A helical minibinder against an LprI family protein

Target, a lysozyme inhibitor LprI family protein from Xanthomonadales: MDTAIGDTEIEECASQDLSRADSALDLTYKATLATLDKMTSDGDKGAAEAKEQLIAAQRKWDDFRKSDCDVVFYLNVEGSIRIPETMKCMANHADHRRQQLQHLFD

Starting binder, 92 residues: MLEEFEKKMKKIVEAAENGEISKEEAEKLAEEEVKKFVKKVKDGGYSPDEKEEAKNAALEVLFLLLFSGPPDLRPFHHAVLQFAFRELKKLN

This is the structural model for those sequences.
């Protein structure tokens, strides 16, 4: 039975979770952009502007996530938990944003 | 040695953000700097507590520098941070 998990491994797990959440969001985001491009070529009159607004929104969302999770970073007085808690915050934001985008055309 | 690590890493990140180097070259350069930092700490005769402090400080520097840039650099950020976790385990 393996019960030894060091602080570095906890941080690494949180980092891997964040990487997976960011990758999944990136795939969904790019698919959403491609759908808007297809809608434009199919004659949808608003899709080109919707794409421009989505690009701007995604940049603003990323800035918001960083600032929001910086609150978590500065609230944790223990150095060993500061990074994994911030990464969890960022991963949760990415998962939520991915779900928003997945349902954008509902 | 932390200040030198931070300064060099900042230059690499800025070069990637400005398009002066590719994401792939930035990744290689950042990984090289992580390895240099680890070697200096490993070879420096530090106590276990000092090594742990150096590890945490380096991770904090990387986290703060890497995740401030544009989203299209995210694969670079994750690649460097994952590499750093593996290398910093050598200080245990």
């Amino acid at each position: 039975m393996d019960t030894a998990i060091g602080d570095t491994e906890i941080e690494e797990c949180a980092s891997q979770d964040l990487s997976r959440a960011d990758s999944a969001l990136d795939l969904t985001y790019k698919a959403t952009l491609a759908t808007l491009d297809k809608m434009t070529s199919d004659g949808d009159k608003g899709a080109a502007e919707a794409k421009e607004q989505l690009i701007a929104a995604q940049r603003k969302w990323d800035d918001f996530r960083k600032s929001d999770c910086d609150v978590v970073f500065y609230l944790n007085v223990e150095g060993s938990i500061r990074i994994p808690e911030t990464m969890k915050c960022m991963a949760n934001h990415a998962d939520h944003r991915r779900q928003q985008l997945q349902h954008l055309f509902d | 040695m932390l200040e030198e690590f931070e300064k060099k890493m900042k230059k690499i990140v800025e070069a990637a953000e400005n398009g002066e180097i590719s994401k792939e070259e930035a990744e290689k350069l950042a990984e090289e700097e992580v390895k240099k930092f680890v070697k200096k700490v490993k070879d420096g005769g530090y106590s276990p507590d000092e090594k742990e402090e150096a590890k945490n400080a380096a991770l904090e520097v990387l986290f703060l520098l890497l995740f401030s840039g544009p989203p299209d650099l995210r694969p670079f950020h994750h690649a460097v941070l994952q590499f750093a976790f593996r290398e910093l385990k050598k200080l245990n």

The site was mostly helical. The target's L18, F73, I83, M87 and M90 offered nonpolar surface, among charged residues such as E11, E12, D22, D62, K66, D70 and R82. The binder met it with its third helix, carrying E60, F63 and F67, and its fourth, carrying H78, L81 and F85. All structures and outcomes here were computed, not measured. Each variant was made from the best design so far, the template, and compared with it.

The H78D variant came out behind in the prediction. In the template, H78 lay against the target's L18 and S19 and hydrogen-bonded to its D22. The variant could not be placed reliably, but an aspartate facing D22 would be expected to replace that bond with repulsion.

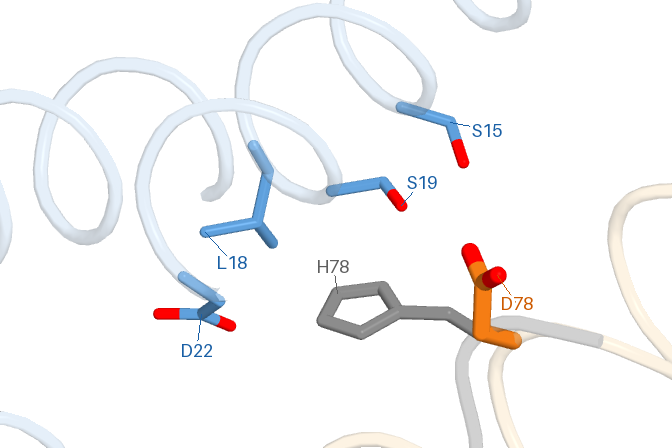
H78D near the target's S15, L18, S19 and D22, with the old side chain gray, the new one orange and target residues blue. Dashes in these pictures mark polar contacts in a single prediction; the text follows the consensus of the predictions, so the two can differ.

L66Y was computed to be strongly favorable. The binder's L66 had made no consistent contact, whereas tyrosine reached the target's L18 and M90 and hydrogen-bonded to its D22. A ring tipped with a hydroxyl probably suited this border between nonpolar and acidic surface. Next door, F67 gained the target's K66, C69 and D70, although the binder's F63, P71 and Q82 lost contact with the target's F73, D62 and S15, respectively. This variant became the template.

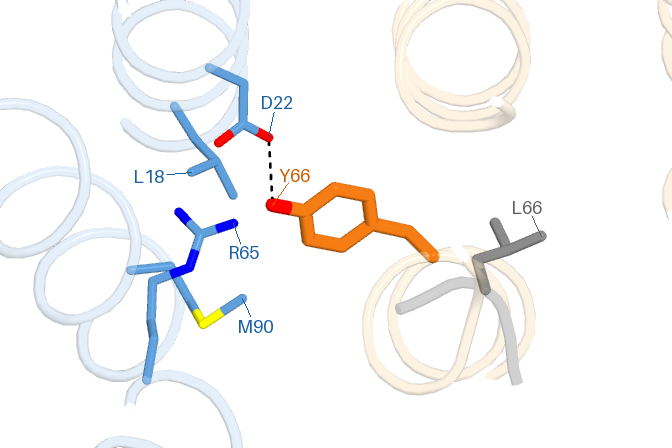
L66Y with the target's L18, D22, R65 and M90.

Together, E60D and F63L scored far below the template. The binder's E60 had formed a salt bridge with the target's R82 and touched its I83, while F63 had rested on the target's I83, T86 and M87. Both replacements were smaller, but with no dependable model of the complex, the loss could not be assigned to either.

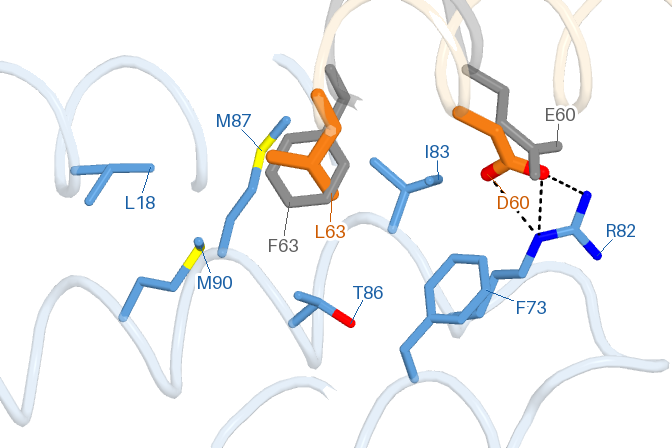
E60D and F63L with the target's L18, F73, R82, I83, T86, M87 and M90.

The pair F67V and F85R also underperformed badly in silico, and its placement was uncertain. F67 had covered the target's K66, C69, D70, T86 and M90, and F85 had lain along the target's E11, E12 and S15. Arginine might seem a match for those glutamates, but giving up both rings may have cost more packing than charge could repay.

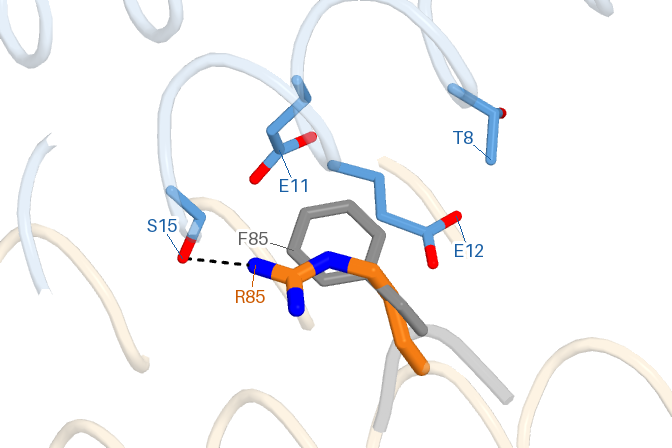
F85R with the target's T8, E11, E12 and S15.

F63M was computed to be strongly unfavorable. Methionine kept the target's I83 and M87 but lost its T86, and the binder's F67 came away from the target's C69 and D70. A nonpolar side chain alone was evidently not enough here, and its shape seemed to affect packing one helical turn away.

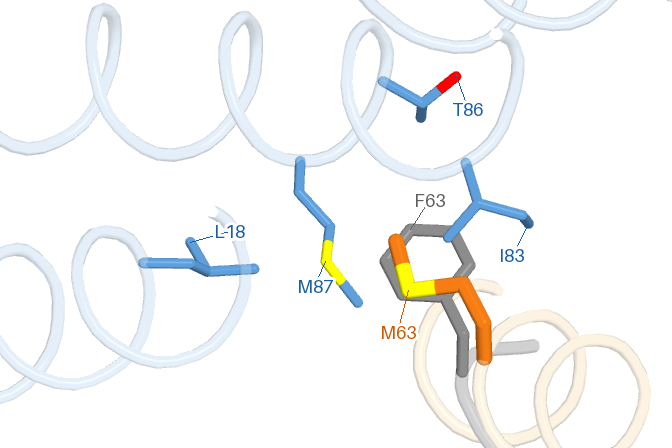
F63M with the target's L18, I83, T86 and M87.

With E60D and F67M, the prediction came out about level. The shorter aspartate still paired with the target's R82 but no longer touched its I83. Methionine retained only the target's K66 and M90, while the binder's K55 gained a hydrogen bond to the target's T8. The changes were tolerated together, and the template stayed as it was.

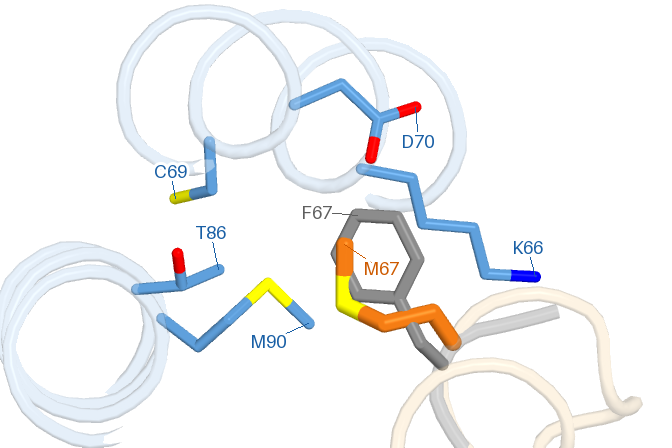
F67M with the target's K66, C69, D70, T86 and M90.

Combining F63L with F85K put the variant far behind in the prediction, with no trustworthy binding geometry. It removed the rings that had rested on the target's I83, T86 and M87 and on its E11, E12 and S15. Again a positive charge at binder position 85 accompanied a large loss, and again a second change obscured the cause.

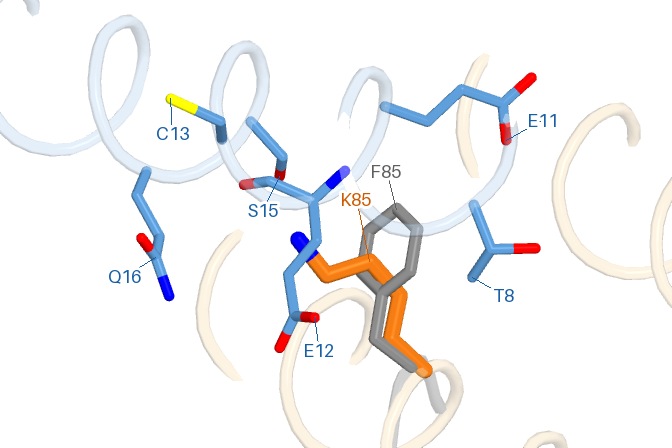
F85K, laid onto the template's pose, with the target's T8, E11, E12, C13, S15 and Q16.

Y66W with H78Q scored far below the template. Both original residues had touched the target's L18 and hydrogen-bonded to its D22. Tryptophan and glutamine can also donate hydrogen bonds, but from different positions, so the geometry may have been spoiled. The modelled complex was too uncertain to confirm this.

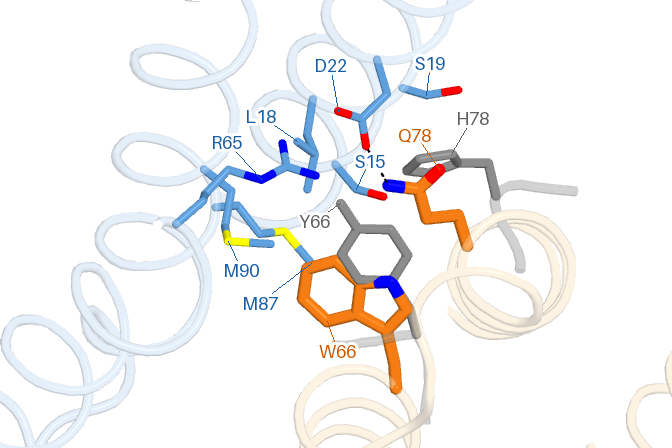
Y66W and H78Q with the target's S15, L18, S19, D22, R65, M87 and M90.

E60Y underperformed by a wide margin in silico. Tyrosine lay against the target's F73 and I83, and the binder's F63 regained the target's F73, but the salt bridge to the target's R82 was gone. Since aspartate had kept that bridge in a tolerated variant, the negative charge probably mattered more than the added packing.

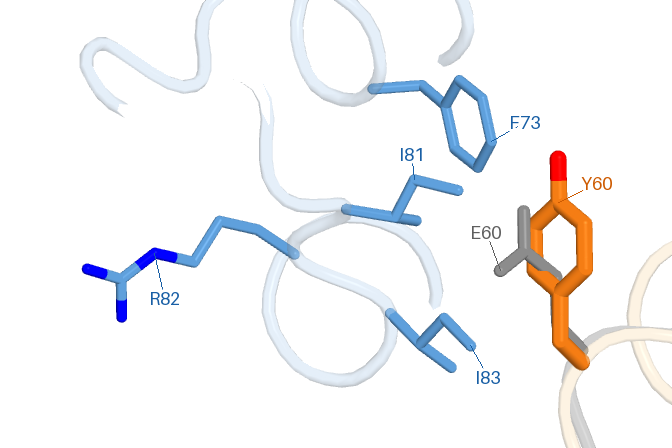
E60Y with the target's F73, I81, R82 and I83.

For F63Y, the computed effect was strongly unfavorable. The ring kept the target's T86 and gained its M90, but left I83 and M87. The binder's F67 lost the target's T86, and a new hydrogen bond from the binder's K55 to the target's T8 did not compensate. The added hydroxyl may have fitted poorly in this largely nonpolar patch.

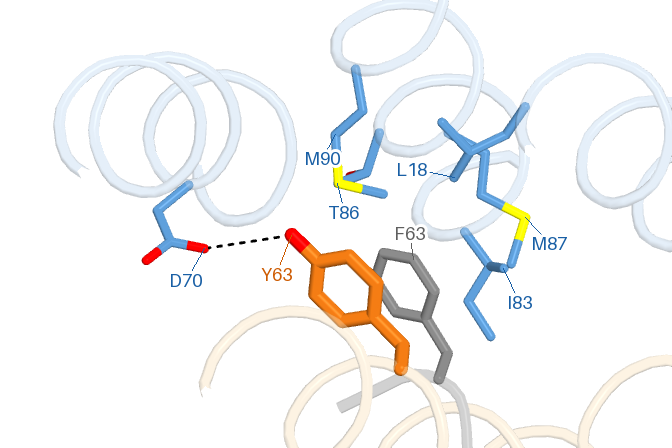
F63Y with the target's L18, D70, I83, T86, M87 and M90.

F63Y paired with L81I likewise came out far behind in the prediction. This time tyrosine held the target's I83 and M87 and lost its T86, while binder position 81 only grazed the target's S15 with either side chain. The binder's F67 lost the target's C69 and D70, and the backbone of the binder's G69 lost a hydrogen bond to the target's K66. Tyrosine alone had already cost heavily, so the effect of L81I remained unclear.

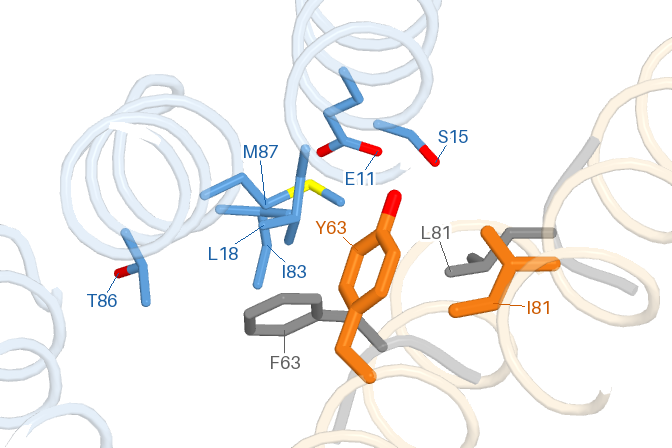
F63Y and L81I with the target's E11, S15, L18, I83, T86 and M87.

The S68Y variant scored far below the template. The binder's serine had only brushed the target's K66, and tyrosine added a hydrogen bond to the target's D70. These contacts did not explain the loss.

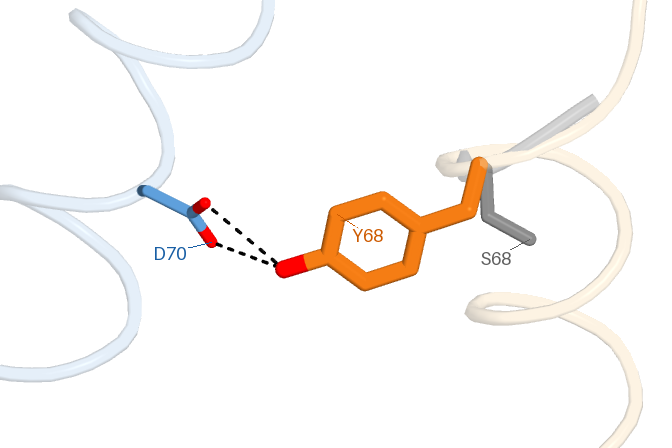
S68Y with the target's D70.

F67M with S68D outperformed the template in silico. Methionine kept the target's K66, T86 and M90 while releasing C69 and D70, and aspartate formed a salt bridge with that same K66. The new charge pair was a plausible source of the gain, since F67M had brought none alongside E60D, but neither change was tested alone. Both were carried into the new template.

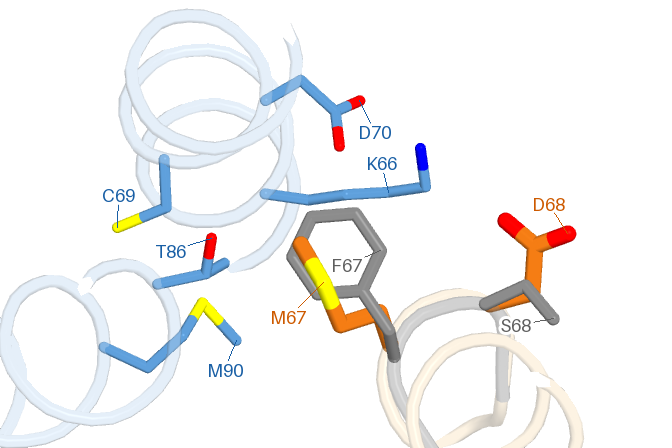
F67M and S68D with the target's K66, C69, D70, T86 and M90.

Y66E and M67V together were computed to be strongly unfavorable. Glutamate gave up the tyrosine's packing on the target's L18 and M90, and set a negative charge beside its former hydrogen-bond partner, D22. Valine kept the target's K66 and M90 but lost T86, while the binder's F63 picked up the target's M90. Repulsion and lost packing could both have contributed.

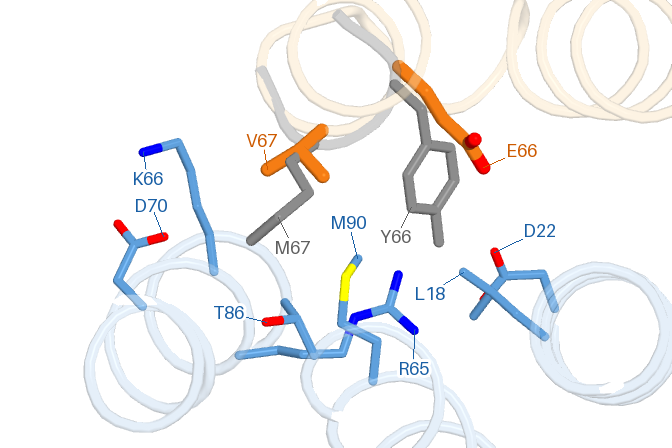
Y66E and M67V with the target's L18, D22, R65, K66, D70, T86 and M90.

P71H came out behind in the prediction. Proline had made only marginal contact with the target's D62, whereas histidine hydrogen-bonded to the target's D26. The contacts gave no reason for the decline, though proline's rigidity may have helped shape the start of the binder's fourth helix.

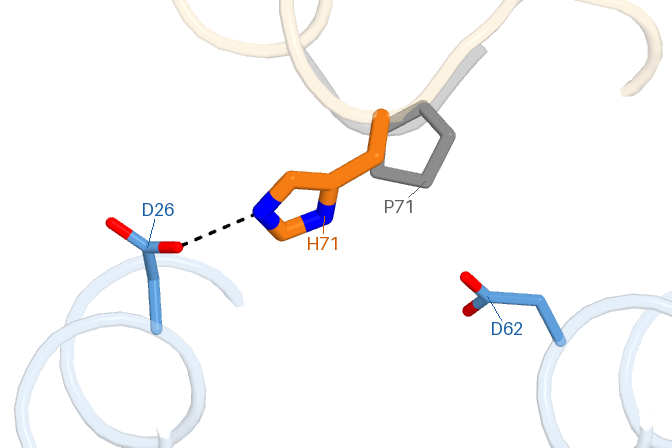
P71H with the target's D26 and D62.

On its own, F63L scored above the template. Leucine kept the target's T86 and M87 and exchanged I83 for F73. The binder's K55 gained a hydrogen bond to the target's T8 and a salt bridge with its E11, and the binder's N56 met the target's G79. A compact, branched side chain may have let the helix settle in a way that methionine and the rings had not. The earlier losses involving F63L had come with other changes and a different template. This variant became the template.

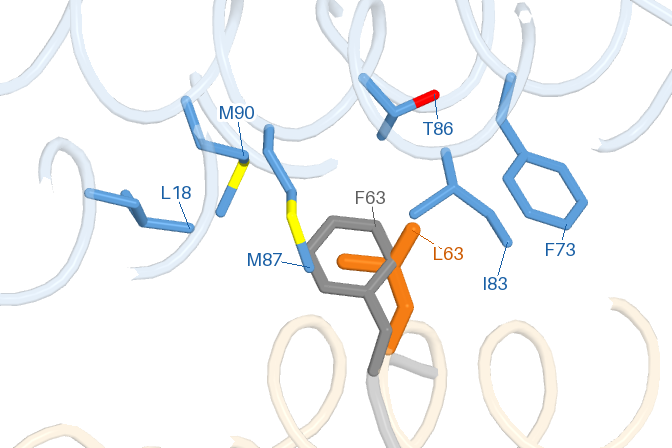
F63L with the target's L18, F73, I83, T86, M87 and M90.

F85I performed about the same as the template in silico. Isoleucine still lay along the target's E11 and E12 but lost S15. The binder's L63 gained the target's I83, while the binder's N56 lost it and K55 lost its bond to the target's T8. A nonpolar side chain without a ring appeared sufficient here, but the change was not kept.

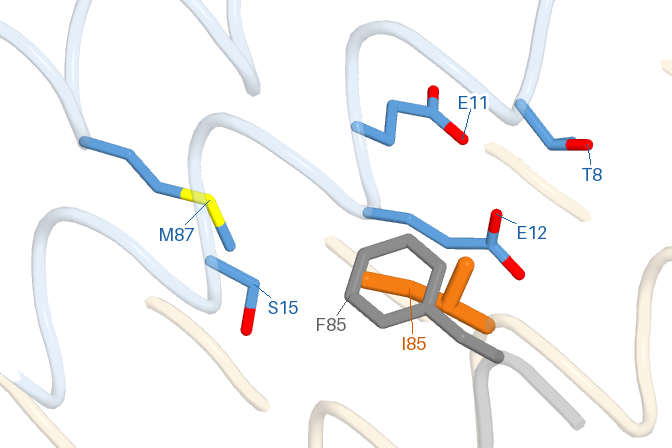
F85I with the target's T8, E11, E12, S15 and M87.

The best design carried F63L, L66Y, F67M and S68D. It scored far above the starting binder, and its interface was predicted with confidence.

Final binder: MLEEFEKKMKKIVEAAENGEISKEEAEKLAEEEVKKFVKKVKDGGYSPDEKEEAKNAALEVLLLLYMDGPPDLRPFHHAVLQFAFRELKKLN

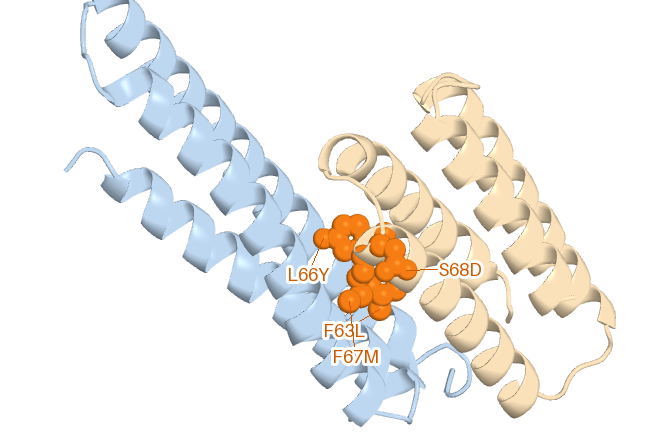
The final complex, with the target pale blue, the binder pale orange and the side chains that differ from the start as orange spheres.

Against this target, the predictions favored a nonpolar center flanked by matched polar groups. Binder position 63 did best with leucine on the target's F73, T86 and M87, and position 67 accepted phenylalanine or methionine over its T86 and M90. The binder's Y66 and H78 each combined packing on the target's L18 with a hydrogen bond to its D22. Position 60 favored an acid facing the target's R82, and position 85 took phenylalanine or isoleucine along its E11 and E12. Aspartate at position 68, near the target's K66, was favored together with M67, though its salt bridge was not a clear feature of the final model. At the edges, the binder's K55, R74 and K89 paired with the target's E11, D62 and E12, respectively.

The predictions argued against acids facing the target's D22 and, in the binder, against tyrosine at 60, 63 or 68, methionine at 63 and histidine at 71. Valine at 67, lysine or arginine at 85, and tryptophan at 66 with glutamine at 78 appeared only in losing combinations, so their individual costs remained uncertain.